# Tuning a minibinder against ribonuclease VapC

The target is ribonuclease VapC from an unclassified Lachnospiraceae bacterium, and the binder is an 87-residue miniprotein.

Target sequence: MTLLADTNVFIKLEKGSKEEKAFIKSIMSKNDVVVCGVVRAELVHGARSEKNRREMQDFLDLFRPLDLESADWRTLGDQLYQYRTGGFTVPFTDAAIASIRMKYGIPVWANDRHFDMMKSVIPSLTVYRTEDLLTQ

Starting binder: SEPWPEEVARDLRERFDAELAAAGSRAERRAVIERFIRKAKAFMKLYFGDILFGGDASEYESDDPALLQRFRDFLAELERKLAEVLA

Predicted structure:
Amino acid sequence: MTLLADTNVFIKLEKGSKEEKAFIKSIMSKNDVVVCGVVRAELVHGARSEKNRREMQDFLDLFRPLDLESADWRTLGDQLYQYRTGGFTVPFTDAAIASIRMKYGIPVWANDRHFDMMKSVIPSLTVYRTEDLLTQ
Amino acid sequence: SEPWPEEVARDLRERFDAELAAAGSRAERRAVIERFIRKAKAFMKLYFGDILFGGDASEYESDDPALLQRFRDFLAELERKLAEVLA
């Protein structure tokens, strides 16, 4: 199955427990895991040193990229407007990841209530939590 | 689609061969080889090691020893090629 990893997946891969890391690696060994440019930018922006920045870029280069195309930014703008007029403040990065997922029909790893709020506006949004993938 | 670890192994081989072939100078060849050493080490550190380790390939363990050996062999080839460029 193709999975779009969010930023938290990579944070847990770096700083998680031995069990969390082993589980994430098991999912990666059984699935096609992709990364979007929004997640890359967020992770690299958070780097603590030049060495850490380079290591993060080298690591993220190992993943197949999947991103919005030029025309898709119009759709993302409409979705962000729908969230705001629907009464929700949704981080731009979460909305962009969800838009990629909707375009390609790809599950996102998430444990963030913003995805729950976006699902209330766009019910076709599917989210897999890391623990939900354990039972497969 | 191909599982991610196997995709990485194939991609690193194919991209390295292509980029090394396109390199026109000793400096460019060195830069390509060094970059792919870093990529191979980044994968091995993440997938086969604990990310908190320093990334020494000799310390890695795996439930997939054949795949680990593929990466060890690739890294050894890269380091041999680097030594040749530096000679």

The site is mostly helical. Target residues L13, M28, F59, L62 and F63 offer a hydrophobic surface, bordered by charged residues such as K25, D32, E55, D58 and D61. The starting binder meets it with helix 1 and helix 2.

Every structure and outcome here is computed, with no affinity measurements behind it. Each variant is built on the baseline, the best design so far, and compared with it.

## 1. L12F/L46F

L12F/L46F ranks about level with the starting design. In helix 1, F12 rests on target L62 just as leucine does. In helix 2, F46 keeps the contacts with target L13 and F59 and the backbone hydrogen bond to K25, while also packing against K25 and M28.

Elsewhere, binder L52 reaches target F59, but binder K39 loses its salt bridge to D61. The larger rings fit with no net benefit, so both leucines stay.

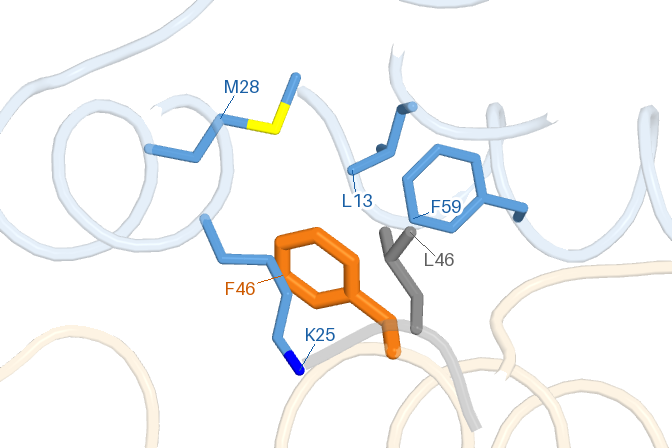
L46F beside target L13, K25, M28 and F59, with the old side chain in gray, the new one in orange and target residues in blue. Here and below, any dashes link polar atoms that lie close in one sampled model; the text follows the consensus of the predictions, so the two can differ.

## 2. I51D

I51D leaves the ranking essentially unchanged. This loop isoleucine only grazes target K21. An aspartate could in principle pair with that lysine, but D51 makes no lasting contact with the target. The position seems peripheral, and the baseline keeps I51.

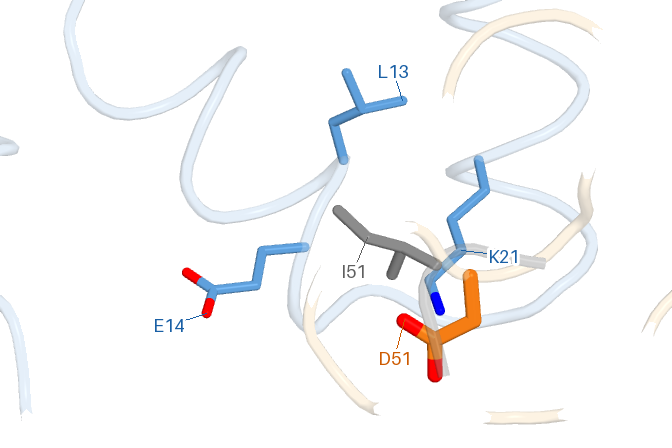
I51D with target L13, E14 and K21.

## 3. W4F/R38F

W4F/R38F underperforms in silico. In the baseline, W4 of helix 1 lies against target M28 and F63, and R38 of helix 2 forms a salt bridge with D58. The variant cannot be placed on the target with confidence.

Phenylalanine offers less surface than tryptophan and none of arginine's charge. Either loss could matter, and the pair does not tell them apart. Both mutations are dropped.

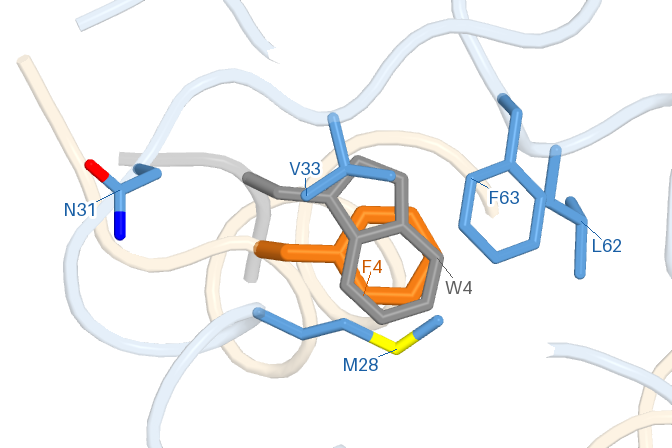
W4F with target M28, N31, V33, L62 and F63.

## 4. R35Y

R35Y ranks better and becomes the baseline. Neither the arginine nor the tyrosine at this helix 2 position holds a steady target contact, so direct interactions do not explain the gain.

One turn along the helix, binder K39 now packs against target D58 and forms a salt bridge with it. Removing a nearby positive charge may help that lysine settle.

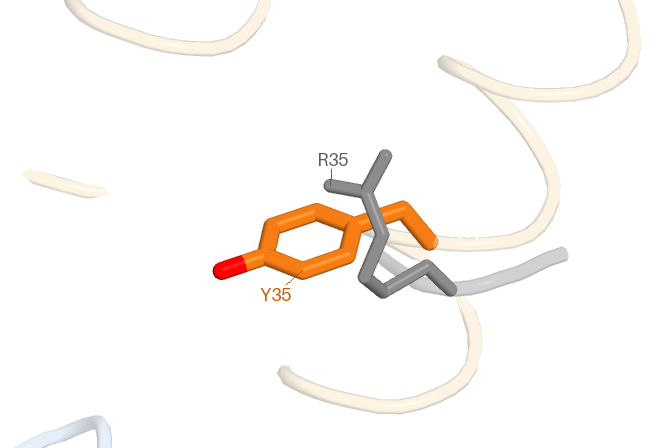
R35Y, with no target residue near enough to be drawn.

## 5. Y47T

Y47T is predicted to weaken binding sharply. Binder Y47, in helix 2, lays its ring against target K25 and M28 while its backbone hydrogen-bonds to K25. With threonine, no reliable binding arrangement emerges.

A short, β-branched side chain probably cannot cover the methionine and the lysine's hydrocarbon stem, and it suits a helix less well. Y47 stays.

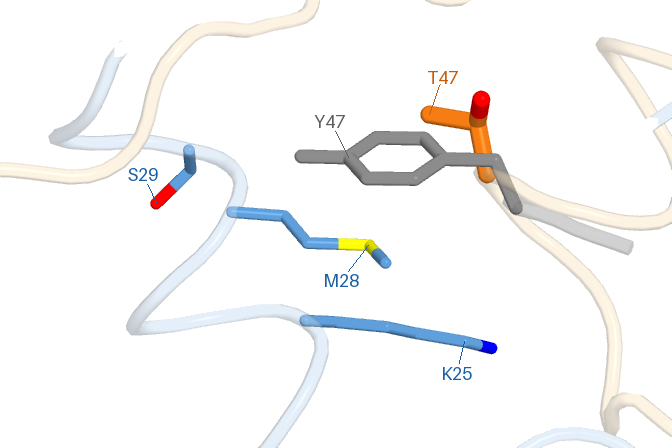
Y47T, laid onto the baseline's pose, with target K25, M28 and S29.

## 6. Y47Q

Y47Q ranks far below the baseline and is set aside. The prediction again fails to settle on a pose. Glutamine is longer than threonine and comfortable in helices, so its failure suggests that what is missing is the broad ring against target K25 and M28.

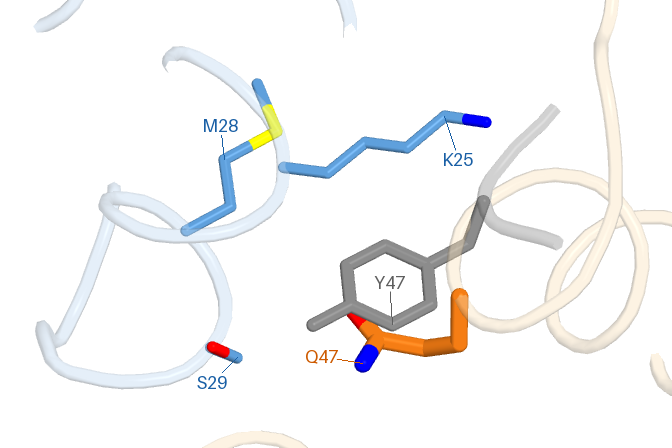
Y47Q with target K25, M28 and S29.

## 7. P5W

P5W underperforms by a wide margin in silico. Binder P5 sits near the start of helix 1, touching target M28 and S29, and with tryptophan the binder's placement becomes uncertain.

Proline is compact and well suited to a helix's first turn. A bulky indole may crowd the target or disturb that turn, and the proline is kept.

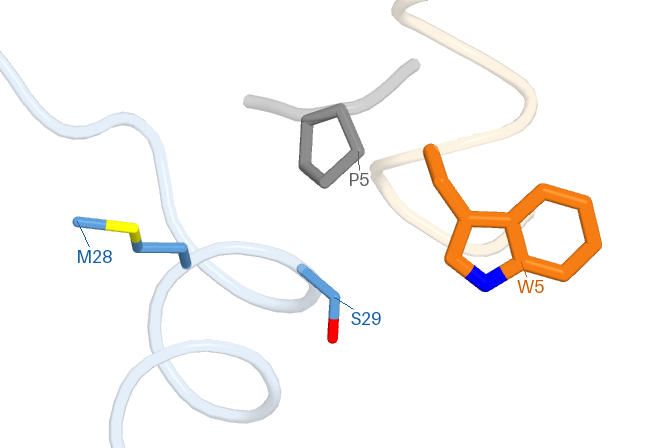
P5W with target M28 and S29.

## 8. E7D

With E7D, the design ranks much worse. Binder E7, in helix 1, lies close to the like charge of target D32, and the aspartate variant yields no dependable pose.

Shortening the side chain keeps the negative charge and introduces a poorer helix former. That may contribute, though the contacts do not account for so large a drop. The baseline is unchanged.

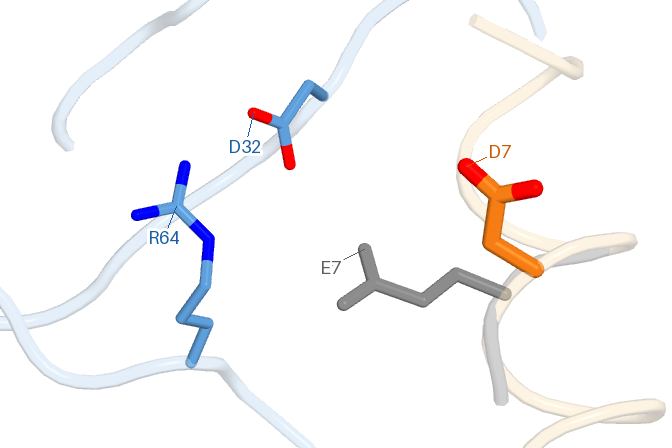
E7D, laid onto the baseline's pose, with target D32 and R64.

## 9. A42N

A42N is predicted to weaken binding considerably. The methyl group of A42, in helix 2, tucks against target D58 and F59. With asparagine there, the model finds no convincing complex.

A short polar amide is probably a poor partner for the F59 ring, and asparagine also favors helices less than alanine does. A42 remains.

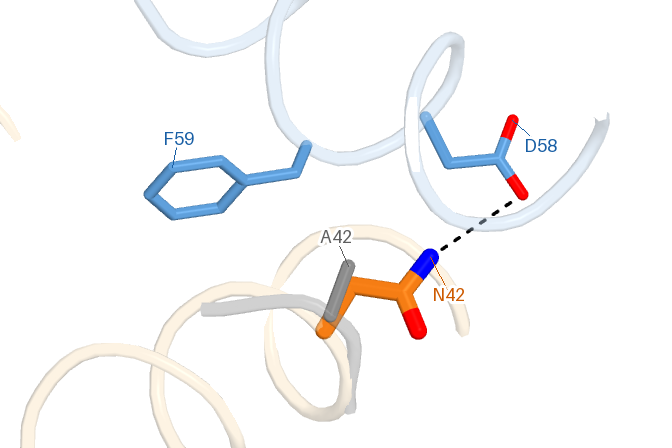
A42N with target D58 and F59.

## 10. S1M/E7Y

S1M/E7Y outperforms the baseline by a wide margin in silico. At the binder's N-terminus, serine barely reaches target D32, whereas methionine packs against both D32 and the target's own M1. Y7 removes the negative charge near D32 and sets a ring against target F63 and R64.

The pose shifts too. Binder W4 gains a backbone-to-backbone hydrogen bond with target M28, Y35 hydrogen-bonds to D61, and R38 packs against D58. In exchange, binder A42 leaves D58, K45 loses a salt bridge to E55, and Y47 loses its backbone bond to K25.

Added packing and relief of repulsion are both plausible causes, but neither mutation is tested alone. They enter the baseline together.

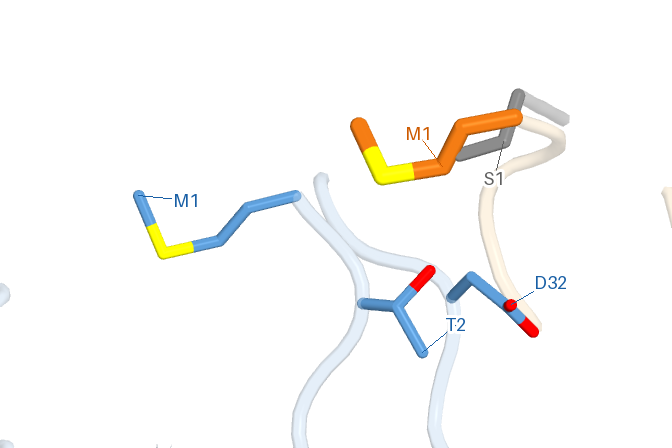
S1M with target M1, T2 and D32.

## 11. F43Y

F43Y ranks far worse. In helix 2, the new tyrosine keeps phenylalanine's contact with target L62 and adds a hydrogen bond to that residue's backbone.

The binder shifts, however. Its W4, K39 and A42 pick up contacts, while its M1 comes away from target M1 and D32, and its P3 leaves K30. Accommodating the hydroxyl may cost the N-terminus its grip, so a new hydrogen bond need not be a net gain. F43 stays.

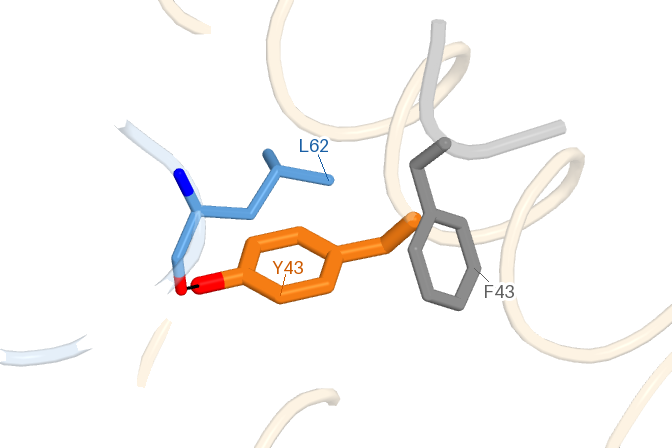
F43Y with target L62.

## 12. Y47F

Y47F makes no clear difference in silico. In the current pose, binder Y47 rests on target S29. Phenylalanine keeps that contact and recovers the backbone hydrogen bond to K25. Binder G54 gains a backbone bond to target E55, while the two N-terminal methionines part.

Alongside the threonine and glutamine results, this suggests that the ring matters and the hydroxyl is dispensable. The baseline retains tyrosine.

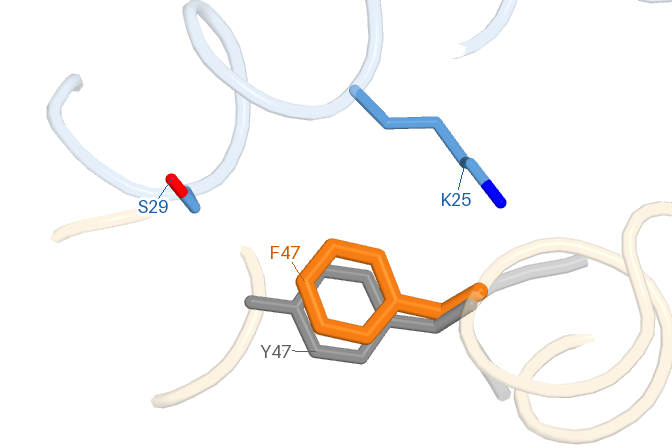
Y47F with target K25 and S29.

## 13. V8I

V8I brings a large predicted loss of binding strength. Both residues touch target L62 from helix 1, but the neighbors change. Binder Y7 leaves target F63, L12 leaves L62, and Y35 loses its hydrogen bond to D61, although P5 gains contact with M28.

The fit around L62 looks tight enough that one extra carbon pushes the surrounding residues off their partners. Valine is kept.

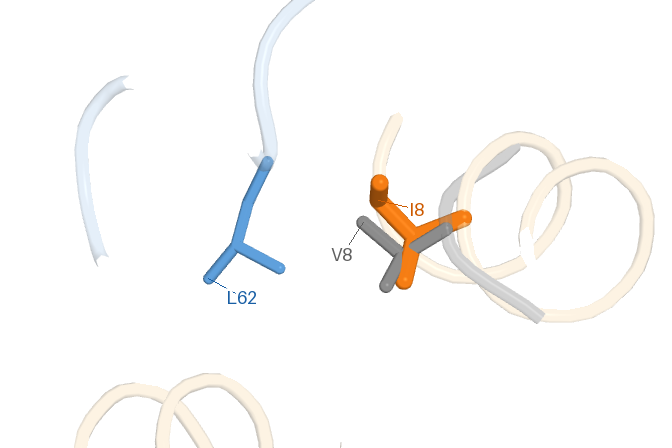
V8I with target L62.

## 14. A42M

A42M ranks neither better nor worse. In this pose, alanine only brushes target L62, while methionine extends across E55, D58 and F59. Binder Y47 regains its backbone bond to target K25, but L12 loses touch with L62.

Although the baseline has changed since A42N, tolerance of methionine suggests that asparagine's problem is polarity or helix preference more than size. The mutation is not carried forward.

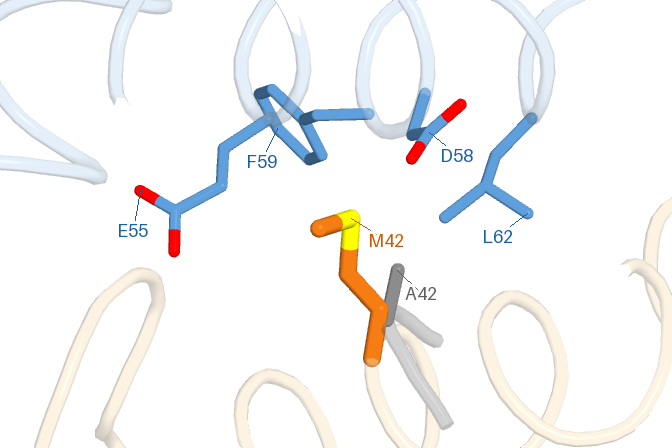
A42M with target E55, D58, F59 and L62.

## 15. Y47W

Y47W is predicted to strengthen binding and becomes the baseline. Where tyrosine rests only on target S29, tryptophan spans K25, M28 and S29. Its backbone hydrogen-bonds to K25, and binder G54 forms a backbone bond to target E55.

Those hydrogen bonds also appear with Y47F, which brings no gain. The indole's wider coverage of K25 and M28 is therefore the likelier explanation.

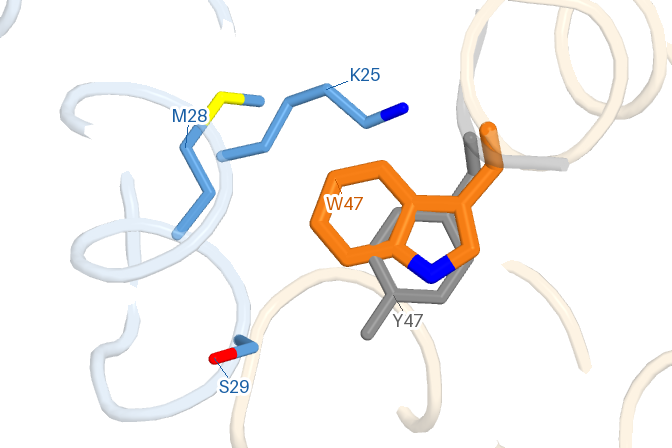
Y47W with target K25, M28 and S29.

## 16. V8W/G54H

V8W/G54H falls far behind the baseline in silico. W8 still touches target L62. In the loop, H54 trades glycine's backbone hydrogen bond to target E55 for a bond to E14.

The pose moves. Binder A42, F43 and K45 gain interactions, but W4 loses its backbone bonds to target M28 and N31, and P3 leaves K30. Crowding at position 8 would agree with V8I, though losing the flexible glycine could also contribute. Neither mutation is kept.

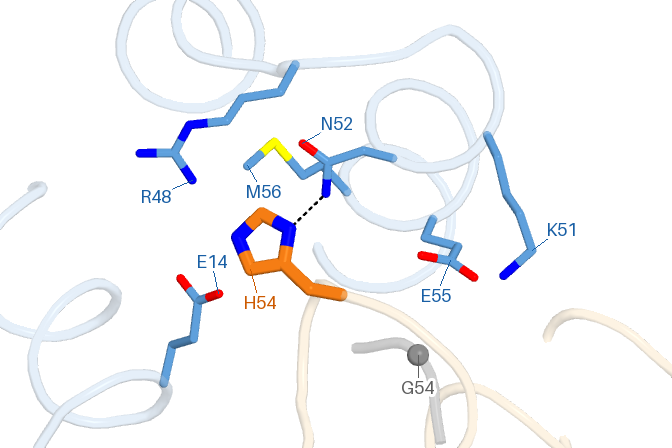
G54H with target E14, R48, K51, N52, E55 and M56.

## The resulting design

The best design is variant 15, which carries S1M/E7Y/R35Y/Y47W. It ranks far better than the start, and its interface is predicted with confidence.

Final binder: MEPWPEYVARDLRERFDAELAAAGSRAERRAVIEYFIRKAKAFMKLWFGDILFGGDASEYESDDPALLQRFRDFLAELERKLAEVLA

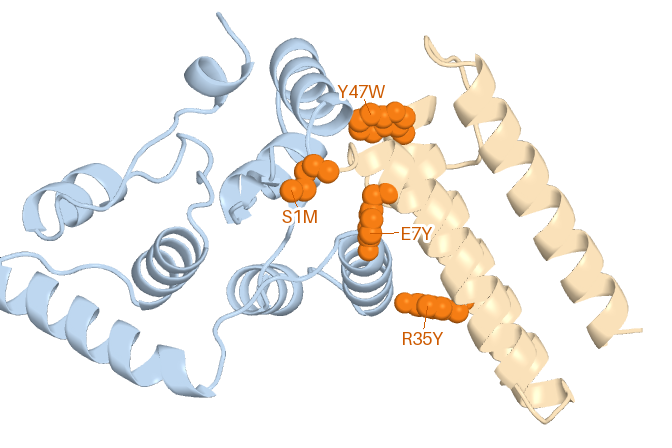
The whole final complex, with the target in pale blue, the binder in pale orange and side chains that differ from the start as orange spheres.

## What this target wants

The predictions favor hydrophobic coverage of the target's M28, F59, L62 and F63. Binder W4 is central, packing against M28, V33, L62 and F63 while making backbone hydrogen bonds to M28 and N31. Position 47 calls for an aromatic ring over target K25, M28 and S29, with tryptophan the best tested. Methionine at 1 and tyrosine at 7 are favored as a pair, extending coverage to target M1, D32 and R64.

Binder L46, L52 and F53 cover the other end of the site, around target L13, E14, M56 and F59. Polar contacts line the edge: binder Y35 pairs with target D61, R38 with D58, D50 with K25, and the G54 backbone with E55.

The predictions also favor keeping the compact P5 and V8, a ring without a hydroxyl at 43, and a nonpolar, helix-friendly residue at 42. They disfavor aspartate at 7, threonine or glutamine at 47, and replacing W4 and R38 together with phenylalanine. Above all, they argue against adding a local contact at the expense of helix 1 and the N-terminus staying seated on the target.